Substitutions in a minibinder against an SgcJ/EcaC family oxidoreductase

A tyrosine stands among alanines on a helix of this target, an SgcJ/EcaC family oxidoreductase from Actinomycetes. Its ring offers both a nonpolar face and a hydroxyl for hydrogen bonding. The partner is an 83-residue minibinder. All structures and outcomes here, whether gains, losses or ties, are computational predictions rather than measurements.

Target sequence: MKIRSKLFVPRPMNPGGVLGMYSRTTTTTKGKTMASNAITEDTAVLDVLAEVYQAWADNDADAFTSHYTTDATAVMPGTFHADRDAIHSYMAAAFAGPMKGTRAIDTPLSVRVVGNMAIVVSDSDIVAADASDLADARKARATWVLVKQDDRWLITAYANCAR

Starting binder sequence: GRFAVFVEDELGILAIFFDAEGRLLEAQPRVRELAERIAEAIREEIRRNPDLARDPERMERFFRENFPDYDEDSVDIVPLPPR

Computed backbone of the complex, before any changes:
């Protein structure tokens, strides 16, 4: 029985759900919070995820893990990485093997910033770099926990499940 | 050199890490028994054929011959650069 599909099998993909696919939690006091620090922090947090997935597309494990705290954890079905070094080792090997030439499309569903902590829920679809859509993508839903350290948002926990 | 074996199953893609001598460095609990079987088989073969650790094509062939229940669709063997 064929067990191993390539991690990423391209197929036609509906490009919908770009805008309005995530909820934003903002502090509202008399309607003046739209340009608040919370909106600026939401953007900064989402930029981290975008940079992480650009590093993925570049197959660059150093850049990928540069966005993680030293003690960050990552959990996926059947897999637990206990710190940044473990995450780096996995990604460096995967970029030389089964994840080589793949890219991710990440669609935020929810962004919540509370002080120096942020929680993002997103749908992550991994495809071959030459895929025209995400129909055959490996599909996951992920929770990202970030902390702000020295004015930088860093990922400190990641967990996903299949969707 | 060092290498990784990636095993895909219904849960995901799991990595097993080995040093150049075939010693097990790291494995997730779900694949630890398999990782130990691989390590034993590889160390025994390296004793007879020391070039195995330096030849990814021979490593792939060795794996297919000794673990026939795992084909290329479920297992990748990835040479790793020196650290």
């Amino acid at each position: 029985m064929k067990i191993r599909s390539k991690l990423f099998v391209p197929r036609p993909m509906n490009p919908g759900g770009v805008l309005g696919m995530y909820s934003r939690t903002t502090t509202t006091t008399k309607g003046k919070t739209m340009a608040s620090n919370a909106i600026t922090e939401d953007t900064a947090v989402l930029d981290v995820l975008a940079e992480v997935y650009q590093a993925w597309a570049d197959n660059d494990a150093d850049a990928f893990t540069s966005h993680y705290t030293t003690d960050a954890t990552a959990v996926m079905p059947g897999t637990f990485h206990a710190d940044r070094d473990a995450i780096h080792s996995y990604m460096a090997a995967a970029f030389a093997g089964p994840m080589k030439g793949t890219r991710a499309i990440d669609t935020p569903l929810s962004v919540r910033v509370v002080g120096n902590m942020a929680i993002v829920v997103s749908d992550s679809d991994i495809v071959a770099a030459d895929a025209s859509d995400l129909a055959d993508a490996r599909k996951a839903r992920a929770t990202w926990v970030l902390v702000k350290q020295d004015d930088r948002w860093l990922i400190t926990a990641y967990a996903n499940c299949a969707r | 050199g060092r290498f990784a074996v990636f095993v895909e199953d219904e849960l995901g893609i799991l990595a097993i890490f080995f040093d150049a001598e075939g010693r097990l460095l790291e494995a997730q609990p779900r694949v630890r028994e398999l990782a130990e079987r691989i390590a034993e088989a590889i160390r025994e073969e390296i004793r007879r054929n020391p070039d195995l650790a330096r030849d990814p094509e021979r490593m792939e062939r060795f794996f297919r011959e000794n673990f026939p229940d795992y084909d290329e669709d479920s297992v990748d063997i990835v040479p790793l650069p020196p650290r």

The tyrosine is target Y90. Binder F6 and A15 rest against it, and the backbone of binder I13 forms a hydrogen bond with it. Nearby, binder E8 pairs with target R138. Substitutions are always in the binder, and each mutant is compared with the incumbent, the best design so far.

R64D, in the binder's second helix, is neutral in the calculation. The arginine has no lasting contact with the target, and the aspartate only grazes target M1, so the charge here appears to matter little. The starting design remains the incumbent.

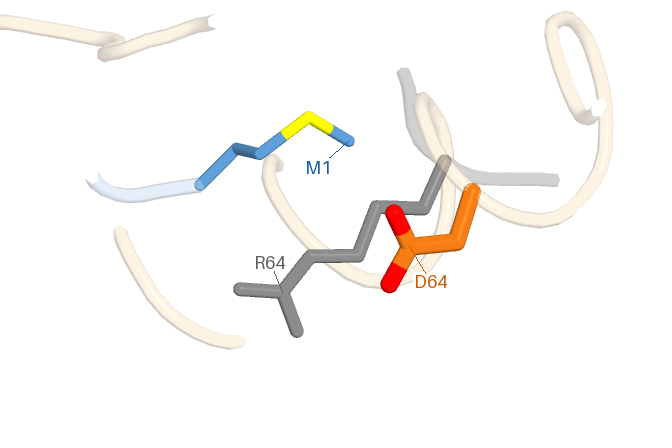
R64D near target M1, with the old side chain in gray, the new one in orange and target residues in blue. Here and below, any dashes link polar atoms that lie close in one sampled model; the text counts only contacts that most of the models share.

A4V, in the first strand, brings a large predicted loss. The alanine just reaches target A93, whereas the valine mutant cannot be placed reliably on the target. There may be too little room for a larger side chain.

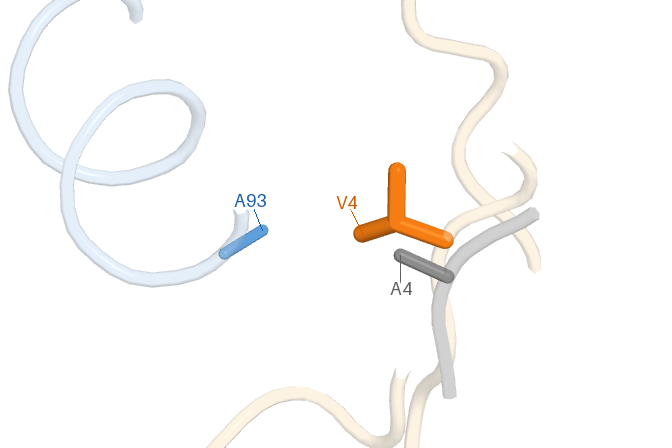
A4V beside target A93.

G12W, in the second strand, leaves the prediction about level. Glycine only brushes target R138, while tryptophan lies against target M76, P77, I126 and R138 and hydrogen-bonds to Y90. The added contacts do not explain the tie, and the glycine stays.

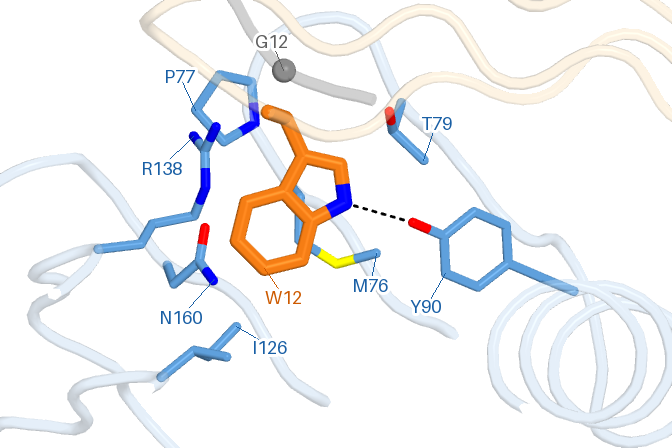
G12W with target M76, P77, Y90, I126 and R138.

I13M, one position along, is favored by the calculation. Both residues meet target P98 and make the backbone hydrogen bond to target Y90, so the contacts offer no explanation. Flexible, unbranched methionine may simply fit more comfortably. This mutant becomes the incumbent.

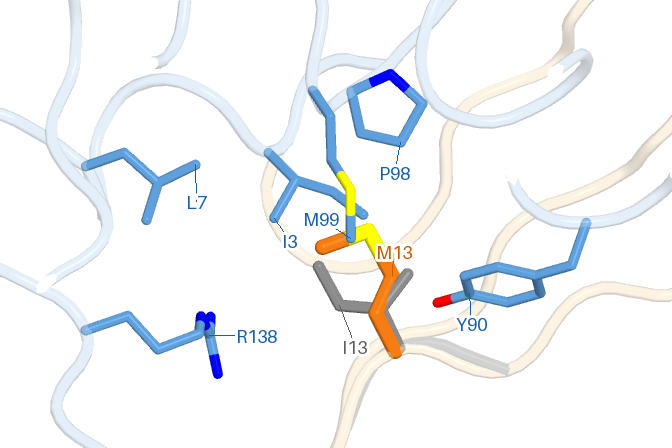
I13M with target Y90, P98 and M99.

With L80G, in the third strand, the predicted loss is large. Leucine covers target A93, but glycine keeps no stable contact. The binder shifts, its R30 reaching target G78 and its Y70 reaching target I3, while L14 leaves G78. Removing the side chain probably strips away nonpolar packing and loosens the strand.

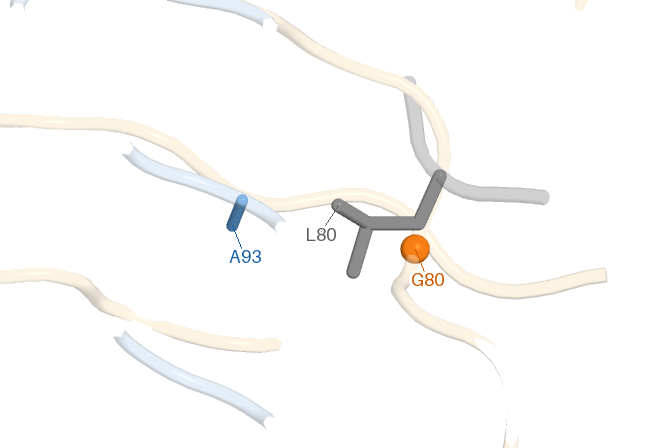
L80G beside target A93.

The combination of F6Q, E8W, M13Y and Q28L is strongly disfavored by the calculation. No dependable arrangement of the complex emerges. The replaced residues supply aromatic packing around target Y90, the salt bridge to R138, contact with P98 and a hydrogen bond to the F80 backbone. The loss cannot be assigned to any one substitution.

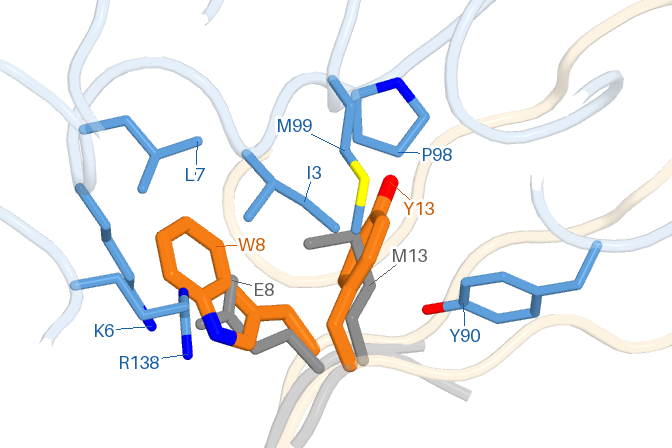
E8W and M13Y laid onto the earlier design's pose, near target Y90, P98 and R138.

L14Q, in the second strand, gives a predicted gain. Leucine lies against target G78, whereas glutamine hydrogen-bonds to the neighboring T79. This stretch of target offers polar groups, which plausibly suit an amide better than a hydrocarbon. Q14 joins M13 in the incumbent.

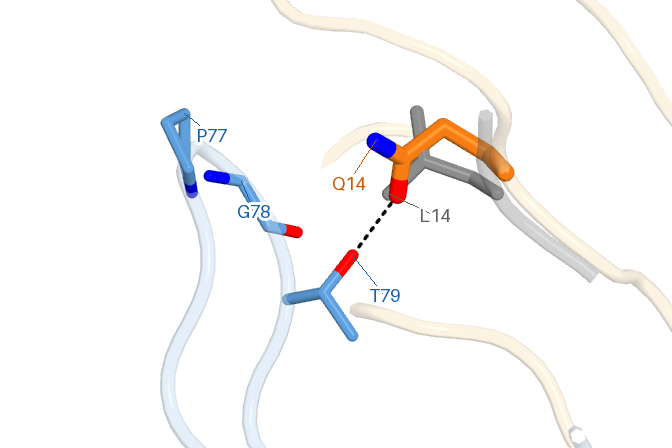
L14Q with target P77, G78 and T79.

Together, A53V, R61D, V75D and D76A are favored by the calculation. Positions 53 and 61 remain out of steady contact. In the loop before the third strand, position 75 trades a faint touch on target K2 for packing against G97, and position 76 gives up K2 and merely grazes I3.

The binder also settles differently: its V7 meets target I3, its R30 meets target M1, and its Q14 switches its hydrogen bond from target T79 to the G78 backbone. The repositioning may underlie the gain, but no single substitution can be credited. All four enter the incumbent.

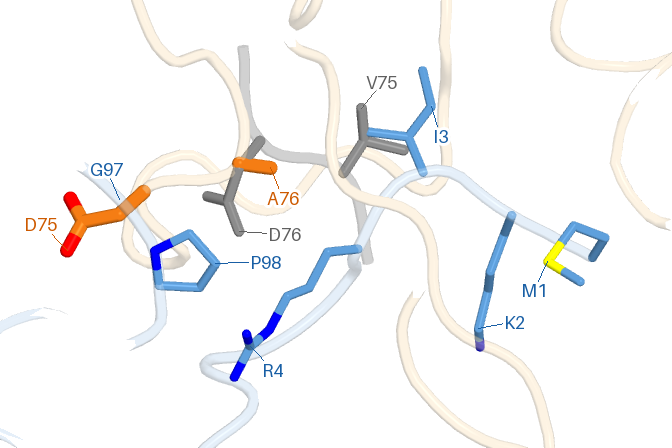
V75D and D76A with target K2, I3 and G97.

A large predicted loss follows from F6E, E8L, I38F and L80V combined. The calculation finds no convincing way to seat this mutant. It puts a charge where F6 meets nonpolar target surface, removes the partner of target R138, and resizes the side chains on target I3 and A93. Any of these could contribute.

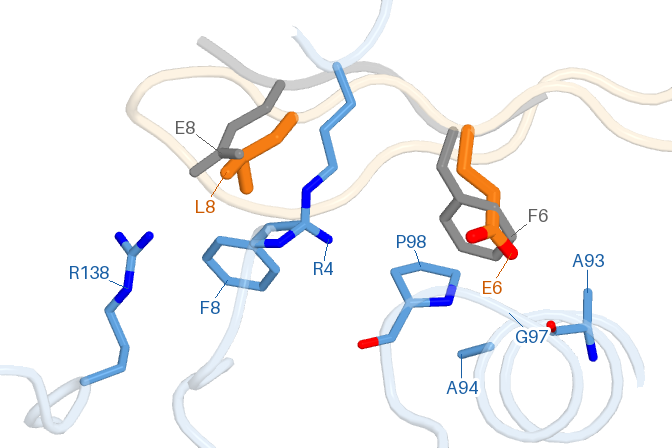
F6E and E8L laid onto the earlier design's pose, near target A93, P98 and R138.

D69Y, in a loop, is disfavored by the calculation. Aspartate sits against target K2, while tyrosine scarcely reaches R4, and binder D71 loses its contact with target S5. A small acidic residue probably suits this basic segment better than an aromatic ring does.

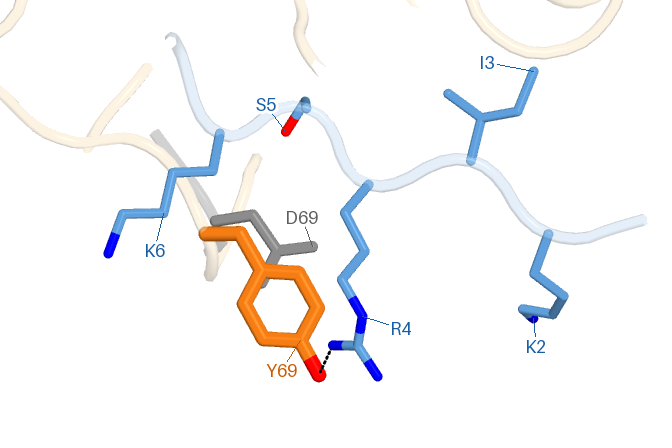
D69Y with target K2, R4 and S5.

V78P, in the third strand, produces a large predicted loss. Valine rests on target A96, but proline ends up against A128 as the binder moves. Binder R30, D71 and D75 lose their contacts with target G78, S5 and G97, and new contacts elsewhere do not compensate. Proline lacks a backbone NH and may distort the strand.

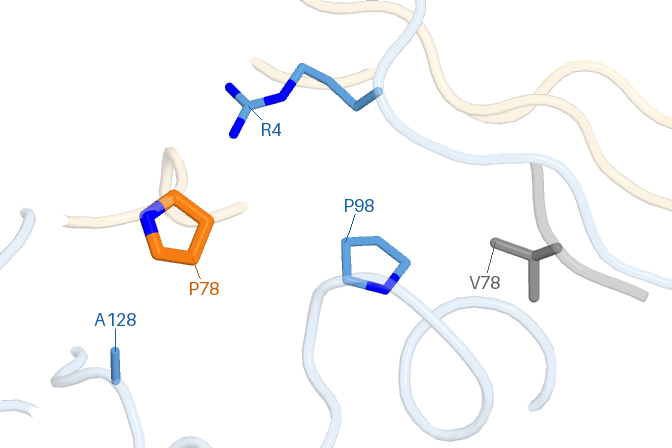
V78P with the old binder laid onto the new pose, near target P98 and A128.

The calculation strongly disfavors F17Y, in the second strand. Phenylalanine packs against target S89 and A93, whereas tyrosine only skims S89 and Y90. Binder M13 recovers a backbone hydrogen bond to Y90 that the incumbent now lacks, but binder R30 leaves target M1 and G78. The added hydroxyl seems hard to accommodate against the helix.

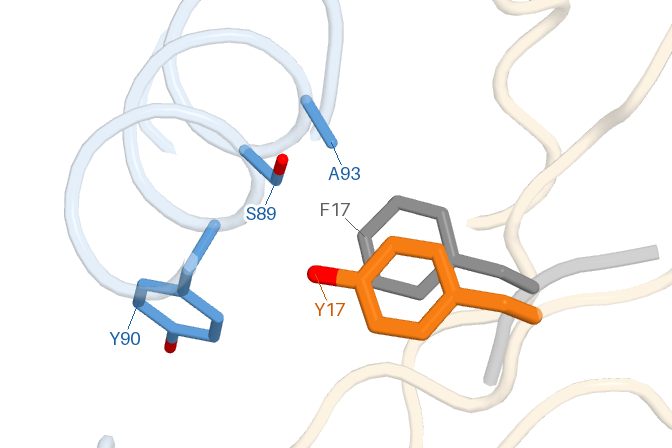
F17Y with target S89, Y90 and A93.

E8Q, in the first strand, results in a predicted loss. Glutamate forms the salt bridge with target R138, while glutamine lies against target R4 and K6 instead. Binder M13 again recovers its bond to Y90, but Q14 loses its bond to target G78 and R30 leaves M1. Since the two side chains are similar in size, the negative charge is probably what matters.

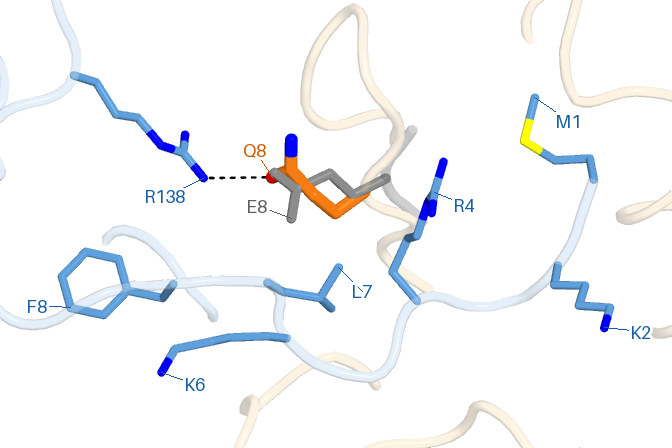
E8Q with target R4, K6 and R138.

For V78W the calculation returns a large loss. Tryptophan gives up valine's contact with target A96 and finds no lasting replacement. The binder shifts, gaining a hydrogen bond from its R2 to target S89 but losing contacts with target M1, S5 and G97. Taken with the proline result, this suggests a need for a compact residue that suits a strand.

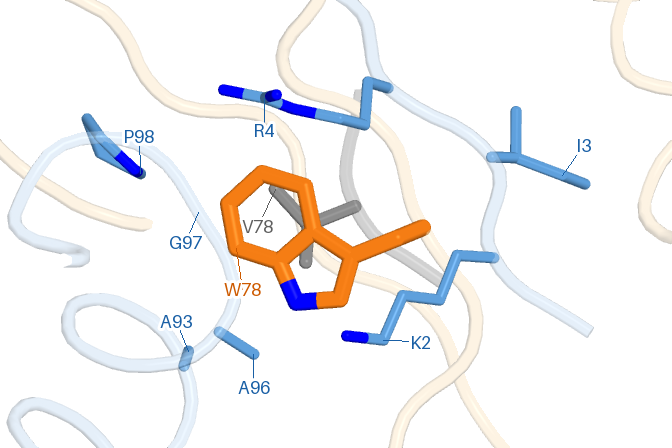
V78W with the old binder laid onto the new pose, near target A93, A96 and G97.

F6V, in the first strand, is heavily disfavored by the calculation. The phenylalanine ring spans target Y90, A93, A94 and P98, of which valine keeps only P98. Binder Q14 bonds to target T79, but binder A15, R30 and D71 lose their contacts with Y90, M1 and S5. Valine is nonpolar too, so the size and shape of the ring appear to be important.

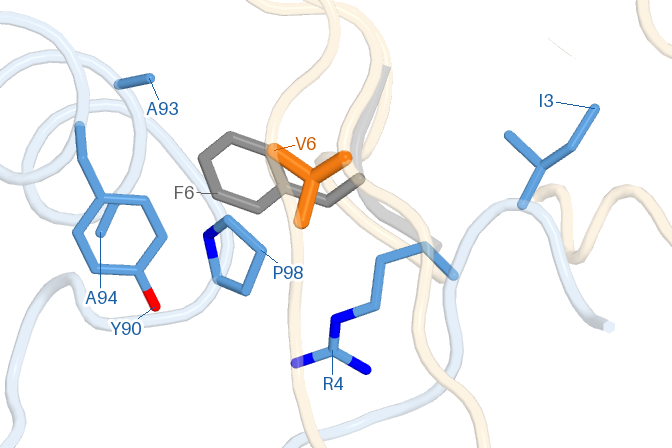
F6V with target Y90, A93, A94 and P98.

Combining A4W, M13T, R30S and R83L leads to a large predicted loss. No credible bound position is found. In the incumbent, binder M13 lies against target F8, P98 and M99, R30 rests on M1 and G78, and R83 hydrogen-bonds to S89. Crowding at position 4 would agree with A4V, but the effects cannot be separated.

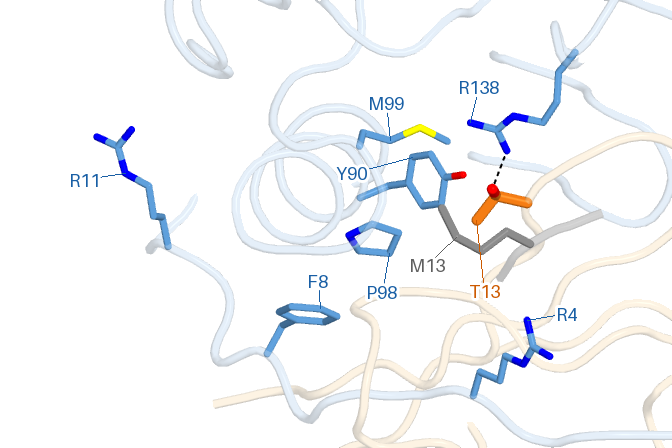
M13T with target F8, Y90, P98 and M99.

The best design overall carries I13M, L14Q, A53V, R61D, V75D and D76A. The calculation favors it over the start by a wide margin and models its interface with confidence.

Final binder sequence: GRFAVFVEDELGMQAIFFDAEGRLLEAQPRVRELAERIAEAIREEIRRNPDLVRDPERMEDFFRENFPDYDEDSDAIVPLPPR

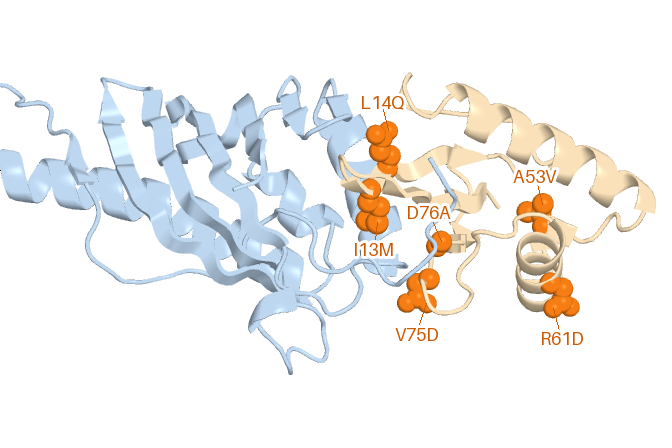
The final complex, with the target in pale blue, the binder in pale orange and side chains that differ from the start as orange spheres.

The predictions favor a binder that covers the target's Y90 helix and adjoining loop with well-fitted nonpolar side chains: phenylalanine at binder positions 6 and 17, valine at 78, leucine at 80, a small alanine at 4, and methionine at 13 beside target P98. Around this patch they favor a negative charge at binder position 8 for target R138, glutamine at 14 for the G78 backbone or T79, and aspartate at 69 beside K2. The favored pose also has binder V7, I38, F63, F67 and Y70 gathered around target I3, though none of these is tested alone.

The calculation disfavors shrinking binder F6 or L80, enlarging A4, adding a hydroxyl to F17, placing proline or tryptophan at 78, neutralizing E8 and putting tyrosine at 69. Extra contacts alone, as with tryptophan at 12, need not bring a predicted gain.